# Designing a minibinder against an MMB_0454 family protein

A binding site made of both strand and helix poses a double chemical problem. Exposed backbone needs precisely placed hydrogen-bond partners, while the nonpolar side chains beside it need a surface that fits them. Here a 91-residue minibinder meets such a site on an MMB_0454 family protein from Mycoplasmatota, possibly a single domain of the full protein.

Target sequence: MYYIVRNHSANQAYGVHVNVFKQQIDHLLSKYEYLEVEGSSDVQVTENNNNVKVKVTFRINGNHNVSSVVKELYNGIENIVKLLITSKPENIQLNILN

Starting binder: MEEEEEELPSSFSIKDIIDLIRSLLEAGHELTLTAVPDEDDDKKLHVIFFSDGKPPLLVIFVISPEEALKLLKILHEEFGLPLKTKTEEKQ

In silico complex, binder last:
């Protein structure tokens, strides 16, 4: 499965495989040793194949500022998607387990 | 003999949820709050926060009904939100 992005210049197009998004997002999450990630990131290609939706499920070990964690992950995921396809993701979902 | 041993620490507290709500509201976002029972364990609720933005953010906290009640009480006390959870009847 892959995602296709068209550039404005001529008929240039390229695809980014969904696993690339998963790998980059999972790498981001791994930088936070206090996050216990459940499974791998869920990255779904949108209906028109021009964007992705991102869902991440994790538990926070220890006493950490949840607002800071949410902001950091939101911004980090947004930056990853922007780097890969030059667009913000369609949405971001964070499932925080207790 | 012994009943309960020391419990594992929680991933988050009700205060952490309140702090997130405050942060999003201070940033000017609109929040929608909803609660859905867990598919496998009806003693758990998924409290879902939808924050408008670009991209939209969905945050889900899994808590007990008792914790959900505490959350609603605090939302009233801290933010002055009414405790009438259901202004208008169901659909």
């Amino acid at each position: 499965m892959y995602y296709i992005v068209r550039n404005h210049s001529a008929n240039q197009a390229y695809g980014v495989h969904v696993n690339v998004f998963k790998q980059q997002i999972d790498h981001l999450l791994s930088k936070y040793e206090y996050l216990e990630v459940e499974g791998s990131s869920d990255v779904q290609v949108t209906e028109n194949n021009n964007n992705v939706k991102v869902k991440v499920t994790f538990r926070i070990n220890g006493n950490h500022n949840v607002s800071s964690v949410v902001k950091e992950l939101y911004n980090g995921i947004e930056n990853i998607v922007k780097l890969l396809i030059t667009s913000k993701p369609e949405n971001i979902q964070l499932n925080i387990l207790n | 003999m012994e009943e309960e041993e020391e419990e594992l620490p929680s991933s988050f507290s009700i205060k952490d949820i309140i702090d997130l709500i405050r942060s999003l509201l201070e940033a000017g976002h609109e929040l929608t709050l909803t609660a859905v029972p867990d598919e496998d364990d009806d003693k758990k609720l998924h409290v879902i926060f939808f924050s408008d933005g670009k991209p939209p953010l969905l945050v889900i906290f899994v808590i007990s009904p008792e914790e959900a009640l505490k959350l609603l009480k605090i939302l009233h006390e801290e933010f002055g939100l009414p405790l009438k959870t259901k202004t208008e009847e169901k659909q």

All structures and binding effects here are computed, and only experiments could confirm them.

At the start, binder residues 56–62 form a strand paired with target residues 92–96. The binder's first helix lies against target V66, S67 and V70, and a binder loop reaches the target's C-terminus. Each variant is made from, and compared with, the best design so far. All mutations are in the binder.

## Variant 1: F12R and V62P

Binder F12 rests against target I96, L97 and N98, and binder V62 pairs its backbone with target I96. What happens with arginine and proline in their places?

Prediction: A large loss, with no reliable bound arrangement. Arginine puts charge beside nonpolar residues and proline lacks a backbone NH, so either could be responsible.

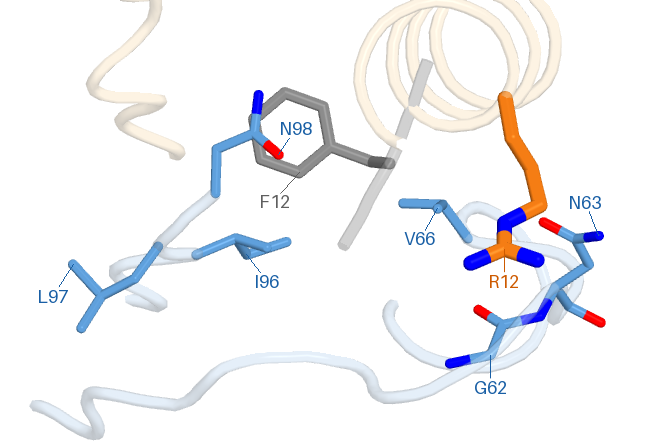
F12R, overlaid on the earlier pose near target I96, L97 and N98, with the old side chain gray, the new one orange and target residues blue. Each close-up shows one of several predicted models, with close polar atoms joined by dashes; only those that persist from model to model count as bonds in the text.

## Variant 2: D16Q, L57S and L58K

Binder D16 touches target V66, L57 nestles against target Y74, I92 and L94, and L58 pairs with the target strand beside Q93. How do three polar replacements fare?

Prediction: Binding is greatly reduced, and the binder's placement becomes uncertain. Serine probably leaves the hydrophobic patch at Y74 poorly covered.

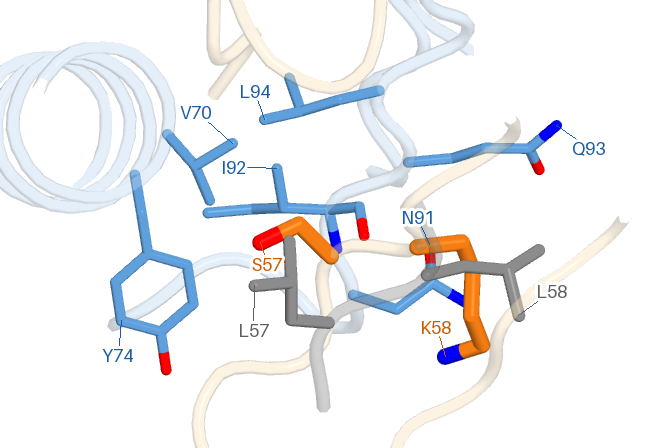
L58K and L57S, overlaid on the earlier pose near target Y74, I92, Q93 and L94.

## Variant 3: L58V, F61V and V62A

Binder L58 and V62 pair with the target backbone, while F61 covers target V66 and I96. What does shrinking all three do?

Prediction: The complex is strongly destabilized and has no dependable geometry. Removing the F61 ring may leave a nonpolar gap, though that mutation is never tested alone.

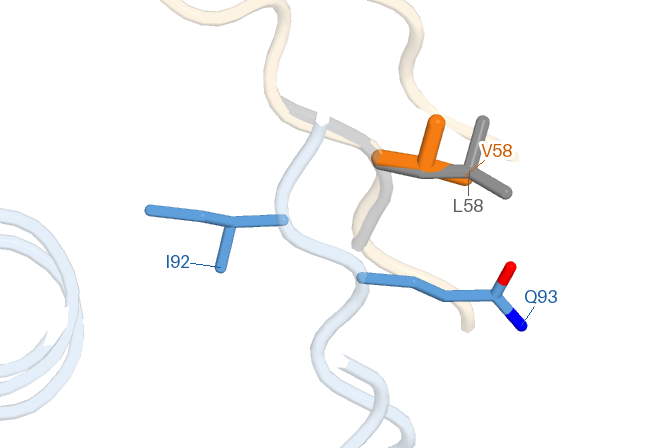
L58V beside target I92 and Q93.

## Variant 4: S10A, F12R and L58T

Binder S10 grazes the target around I60 and N98, F12 covers target residues 96–98, and L58 lies beside target Q93. How does this combination compare?

Prediction: Binding is reduced. Binder T58 keeps the strand contacts, but A10 loses touch and R12 turns toward target G62 and N63. Binder S11 also releases target R59 and I60, suggesting that the trouble lies in the loop.

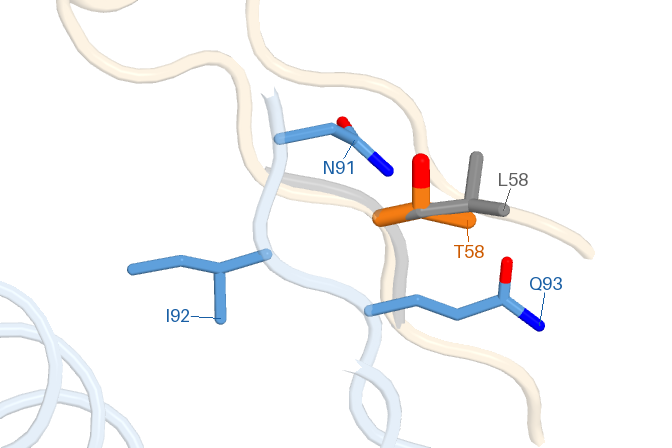
L58T near target N91, I92 and Q93.

## Variant 5: P9G and L58A

Binder P9 brushes target R59, and L58 hydrogen-bonds through its backbone to target I92 and L94. What follows from trimming both side chains?

Prediction: A gain, and both mutations are carried forward. Binder A58 keeps the same contacts, so leucine's bulk seems unnecessary, while G9 lightly touches target N98. Glycine may relax the loop, but the contacts do not explain the improvement.

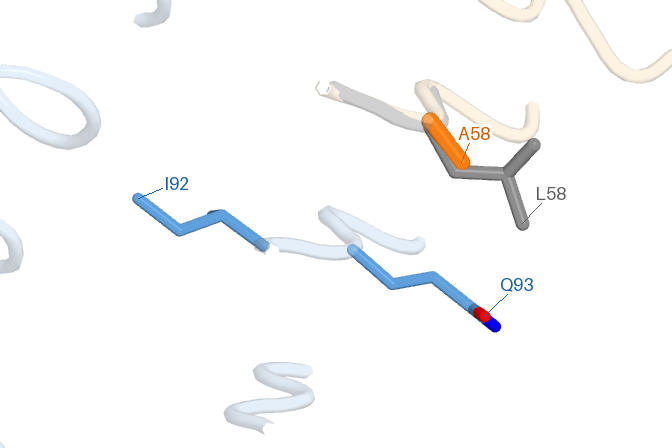
L58A beside target I92 and Q93.

## Variant 6: D19Y, L57F and V59P

Binder D19 skims target S67, L57 sits against target Y74, I92 and L94, and V59 meets target I96. What is the effect of two aromatics and a proline?

Prediction: The set is highly deleterious, leaving no credible docking. A mid-strand proline probably distorts the pairing, and the larger rings may add crowding.

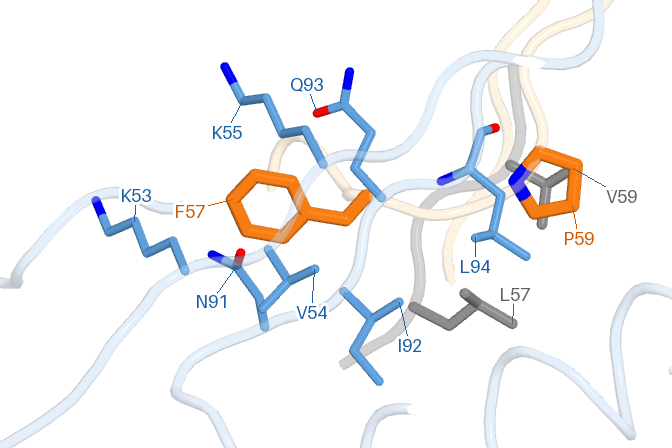
L57F and V59P, overlaid on the earlier pose near target I92, Q93 and L94.

## Variant 7: S10E and I63E

Binder S10 now hydrogen-bonds to target N98, which binder I63 only brushes. How do glutamates behave here?

Prediction: Expected affinity falls sharply, and the bound position is unresolved. The acids might be repelled by the terminal carboxylate of N98, or disturb the binder's own structure.

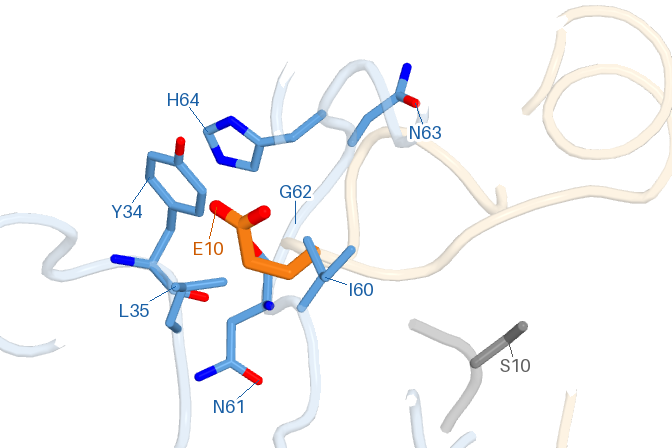
S10E, overlaid on the earlier pose near target I60, N61 and G62.

## Variant 8: V62R and K70R

Binder V62 pairs with target I96, whereas binder K70 has no lasting target contact. What do two arginines bring?

Prediction: A loss. Binder R62 gives up the backbone pairing and merely grazes target I96 and N98, while R70 stays out of contact. A loosened strand end is the likelier cause.

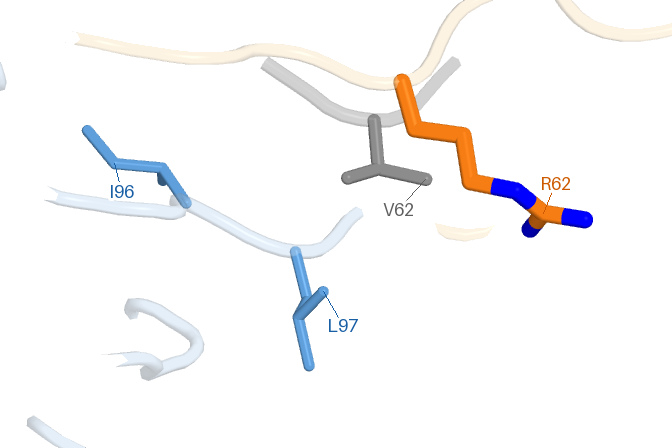
V62R beside target I96 and L97.

## Variant 9: S23A and L57N

Binder S23 lightly touches target S67, and L57 contacts target Y74, I92 and L94. What if they become alanine and asparagine?

Prediction: The pair greatly destabilizes the complex, and no trustworthy pose emerges. Asparagine is near leucine in size, but its amide is probably costly to bury among nonpolar groups.

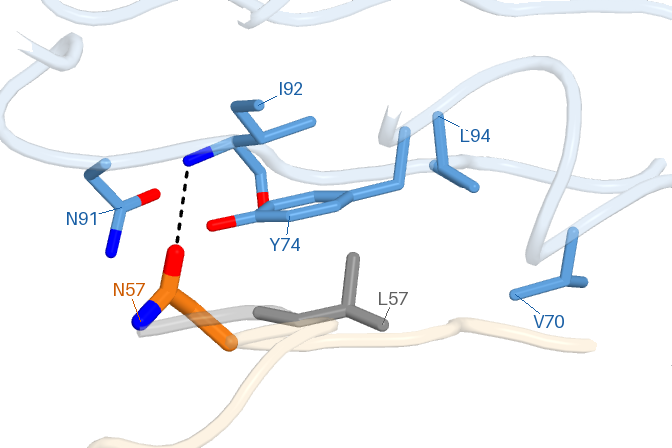
L57N near target Y74, I92 and L94.

## Variant 10: F12L and S23D

Binder F12 spans target residues 96–98, and S23 skirts target S67. How do leucine and aspartate compare?

Prediction: Binding is reduced. Binder D23 gains a hydrogen bond to target S67, but L12 shifts to target V66, and binder S11 and L20 lose hydrogen bonds. An aromatic ring at 12 may help hold the loop against the target's tail.

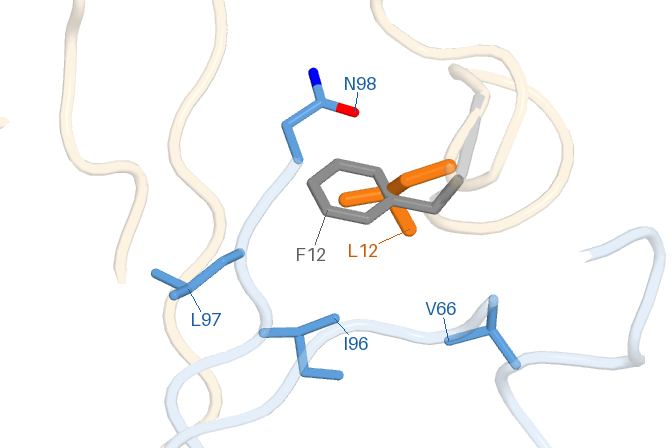
F12L near target V66, I96, L97 and N98.

## Variant 11: S10L, L57H and I63T

Binder S10 and I63 lie by target N98, and L57 occupies the patch at target Y74. What comes of changing polarity at all three?

Prediction: A large loss, without a well-defined complex. Leucine cannot make serine's side-chain hydrogen bond, and histidine is probably too polar for the patch.

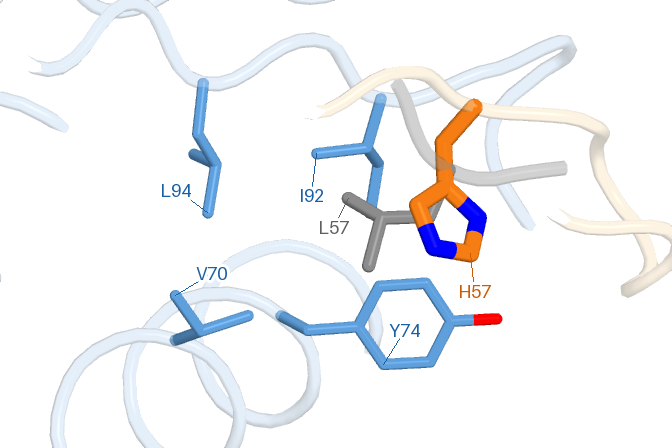
L57H, overlaid on the earlier pose near target V70, Y74, I92 and L94.

## Variant 12: S23V, L57F and I60L

Binder S23 borders target S67, L57 meets target Y74, I92 and L94, and I60 lies over target Q93 and N95. What do three hydrophobic replacements do?

Prediction: They are deleterious together. Binder V23 adds little, F57 misses target L94, and L60 keeps its backbone pairing but loses target Q93. Shape appears to matter as well as hydrophobicity.

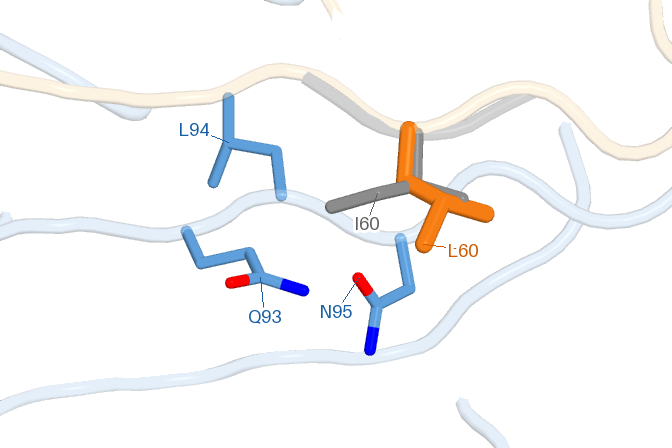
I60L beside target Q93, L94 and N95.

## Variant 13: K54R and L57E

Binder K54 makes a backbone hydrogen bond to target K88, near the nonpolar contacts of binder L57. How are arginine and glutamate received?

Prediction: Binding is much reduced, and the binder finds no convincing position. K54R conserves charge, so a carboxylate against target I92 and L94 is the stronger suspect.

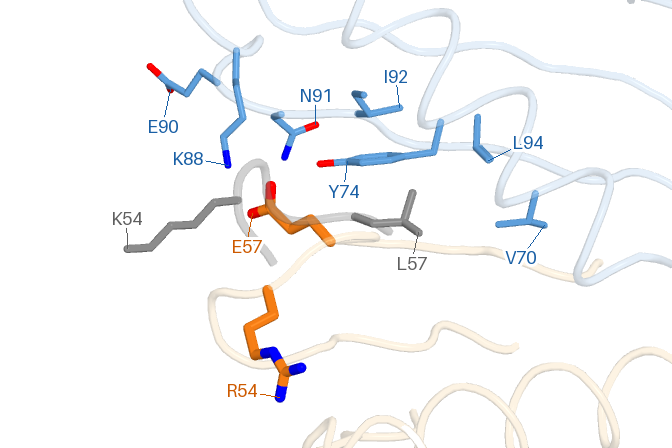
L57E and K54R near target Y74, K88, I92 and L94.

## Variant 14: D42P and P56K

Binder D42 has no stable target contact, while P56 touches target N91 and pairs with I92. What happens when one proline is added and another removed?

Prediction: Binding is improved, and both mutations are kept. Binder K56 adds a backbone hydrogen bond to target E90, plausibly because lysine supplies the NH that proline lacks. Binder V59 also reaches target V70, while K54 lets go of target K88. Binder P42 makes no steady contact but could contribute indirectly.

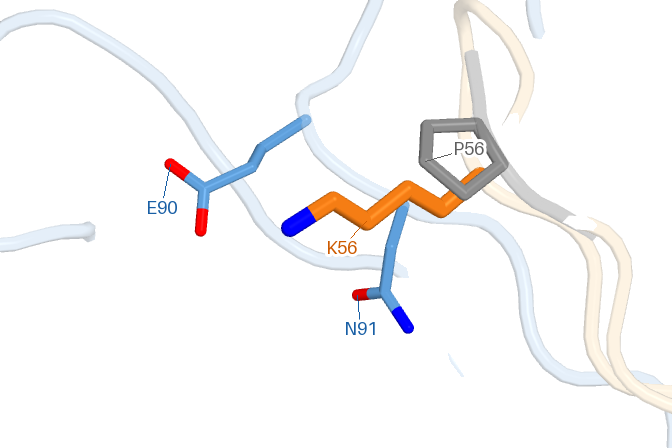
P56K beside target E90 and N91.

## Variant 15: F12Y, L24F and A58T

Binder F12 covers target residues 96–98, L24 has no regular target partner, and A58 pairs with target I92 and L94. What do these larger side chains change?

Prediction: They stabilize the complex, and all three are carried forward. Binder Y12 retains the packing and hydrogen-bonds to the backbone of target I96, while binder V62 trades its I96 bond for one to N98. Binder F24 reaches target K71, and T58, a good strand former, preserves the pairing. Any of the three may contribute.

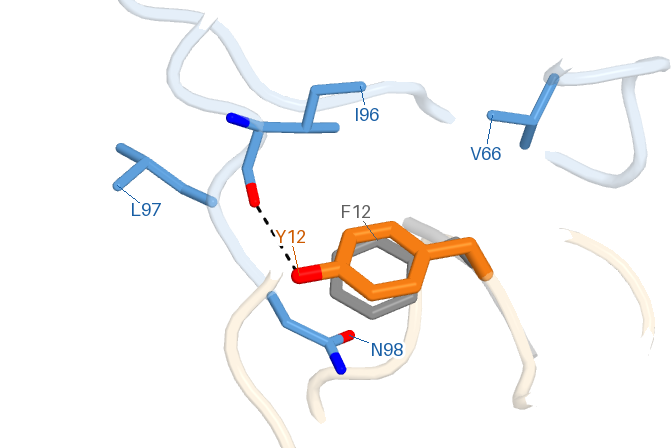
F12Y near target V66, I96, L97 and N98.

## Variant 16: Y12F, V59I and V62Q

Binder Y12 hydrogen-bonds to target I96, V59 contacts target V70, L94 and I96, and V62 bonds to target N98. How does this trio fare?

Prediction: Expected affinity is greatly reduced. Binder F12 loses the hydrogen bond and slides toward target I60 and V66, while I59 retains only target I96. Poorer fit at these two positions may outweigh the new packing of binder Q62 against target L97 and N98.

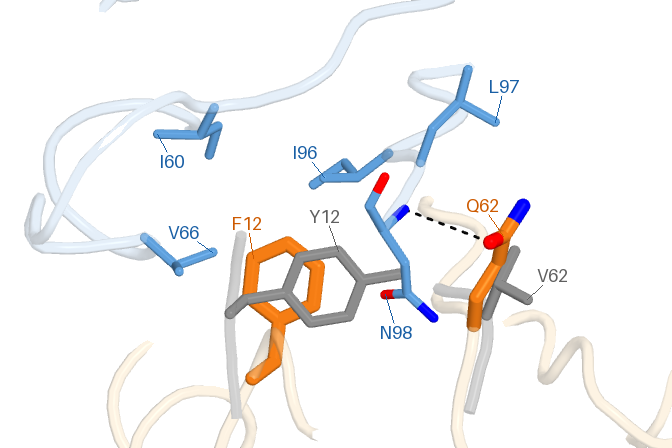
Y12F and V62Q near target I60, V66, I96, L97 and N98.

## Variant 17: Y12F and L57I

Binder Y12 holds the backbone of target I96, and L57 contacts target Y74, I92 and L94. What do two conservative swaps do?

Prediction: A large loss. Binder F12 keeps its packing but not the hydrogen bond, and I57 reaches only target Y74. Binder P55 and F24 also lose contacts with the target helix. Both the missing hydroxyl and the altered branching could matter.

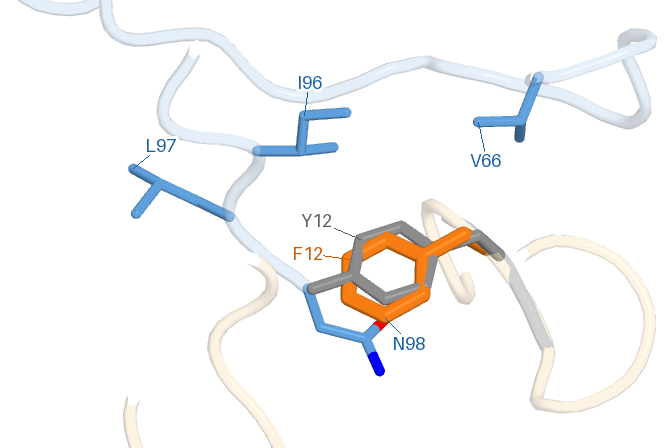
Y12F beside target I96, L97 and N98.

## Variant 18: I60Q and V62I

Binder I60 pairs with target L94 and I96 and rests against N95, while V62 bonds to target N98. How do glutamine and isoleucine compare?

Prediction: The pair is deleterious. Binder Q60 keeps the pairing but leaves target N95, and I62 loses the N98 bond. Binder Y12 also slips off target L97, suggesting a looser fit along the tail.

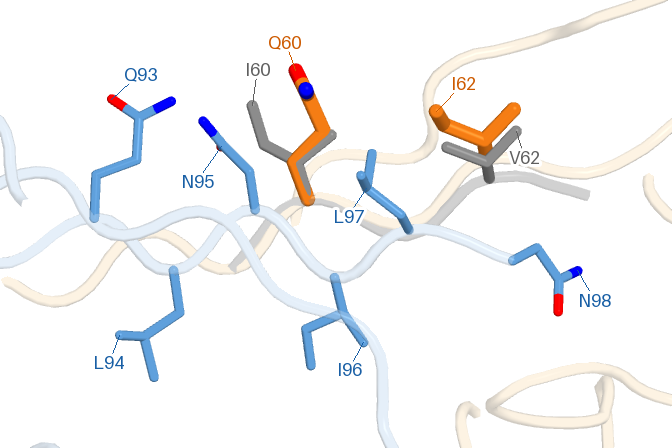
I60Q and V62I along target Q93 to N98.

## Variant 19: D16P and D19V

Binder D16 touches target V66, and D19 brushes target S67. What follows from replacing both acids?

Prediction: The complex is strongly destabilized. Binder P16 and V19 contact those same target residues, but S11 loses target I60 and L97, and Y12 its packing against I96. Proline may distort the helix and displace the preceding loop.

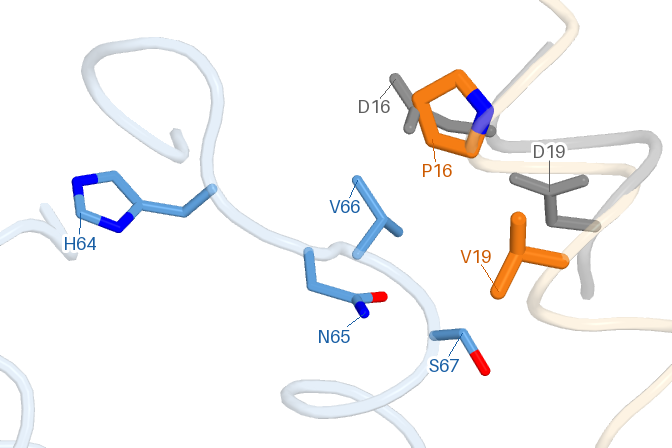
D16P and D19V near target V66 and S67.

## The resulting design

Variant 15 is the best overall, with a large predicted gain over the start and a confidently modelled interface. It carries P9G, F12Y, L24F, D42P, P56K and L58T.

Final binder: MEEEEEELGSSYSIKDIIDLIRSFLEAGHELTLTAVPDEDDPKKLHVIFFSDGKPKLTVIFVISPEEALKLLKILHEEFGLPLKTKTEEKQ

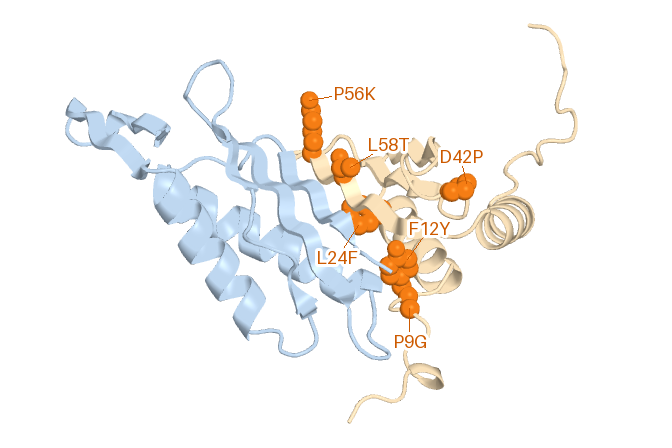
The final complex, with the target pale blue, the binder pale orange and side chains that differ from the start as orange spheres.

## What this target wants from a binder

Because the mutations come in groups, single-position preferences are inferences. The predictions favor a continuous binder strand paired with target E90, I92, L94 and I96, with a backbone NH available at binder position 56. Alanine or threonine is enough at 58.

They also favor closely fitted nonpolar side chains: binder L57 against target Y74, I92 and L94, V59 against V70, L94 and I96, and F61 against V66 and I96. Every variant replacing L57 or V62 loses predicted binding, as do both that replace I60.

Around that strand, the favored design holds the target's tail with binder S11 and Y12, whose ring and hydroxyl combine packing with hydrogen bonding. Binder L20, F24 and P55 cover the target helix.

The predictions argue against polar or reshaped side chains at 57, loss of the aromatic at 12, acids near the target's C-terminus, and proline at binder positions 16, 59 or 62.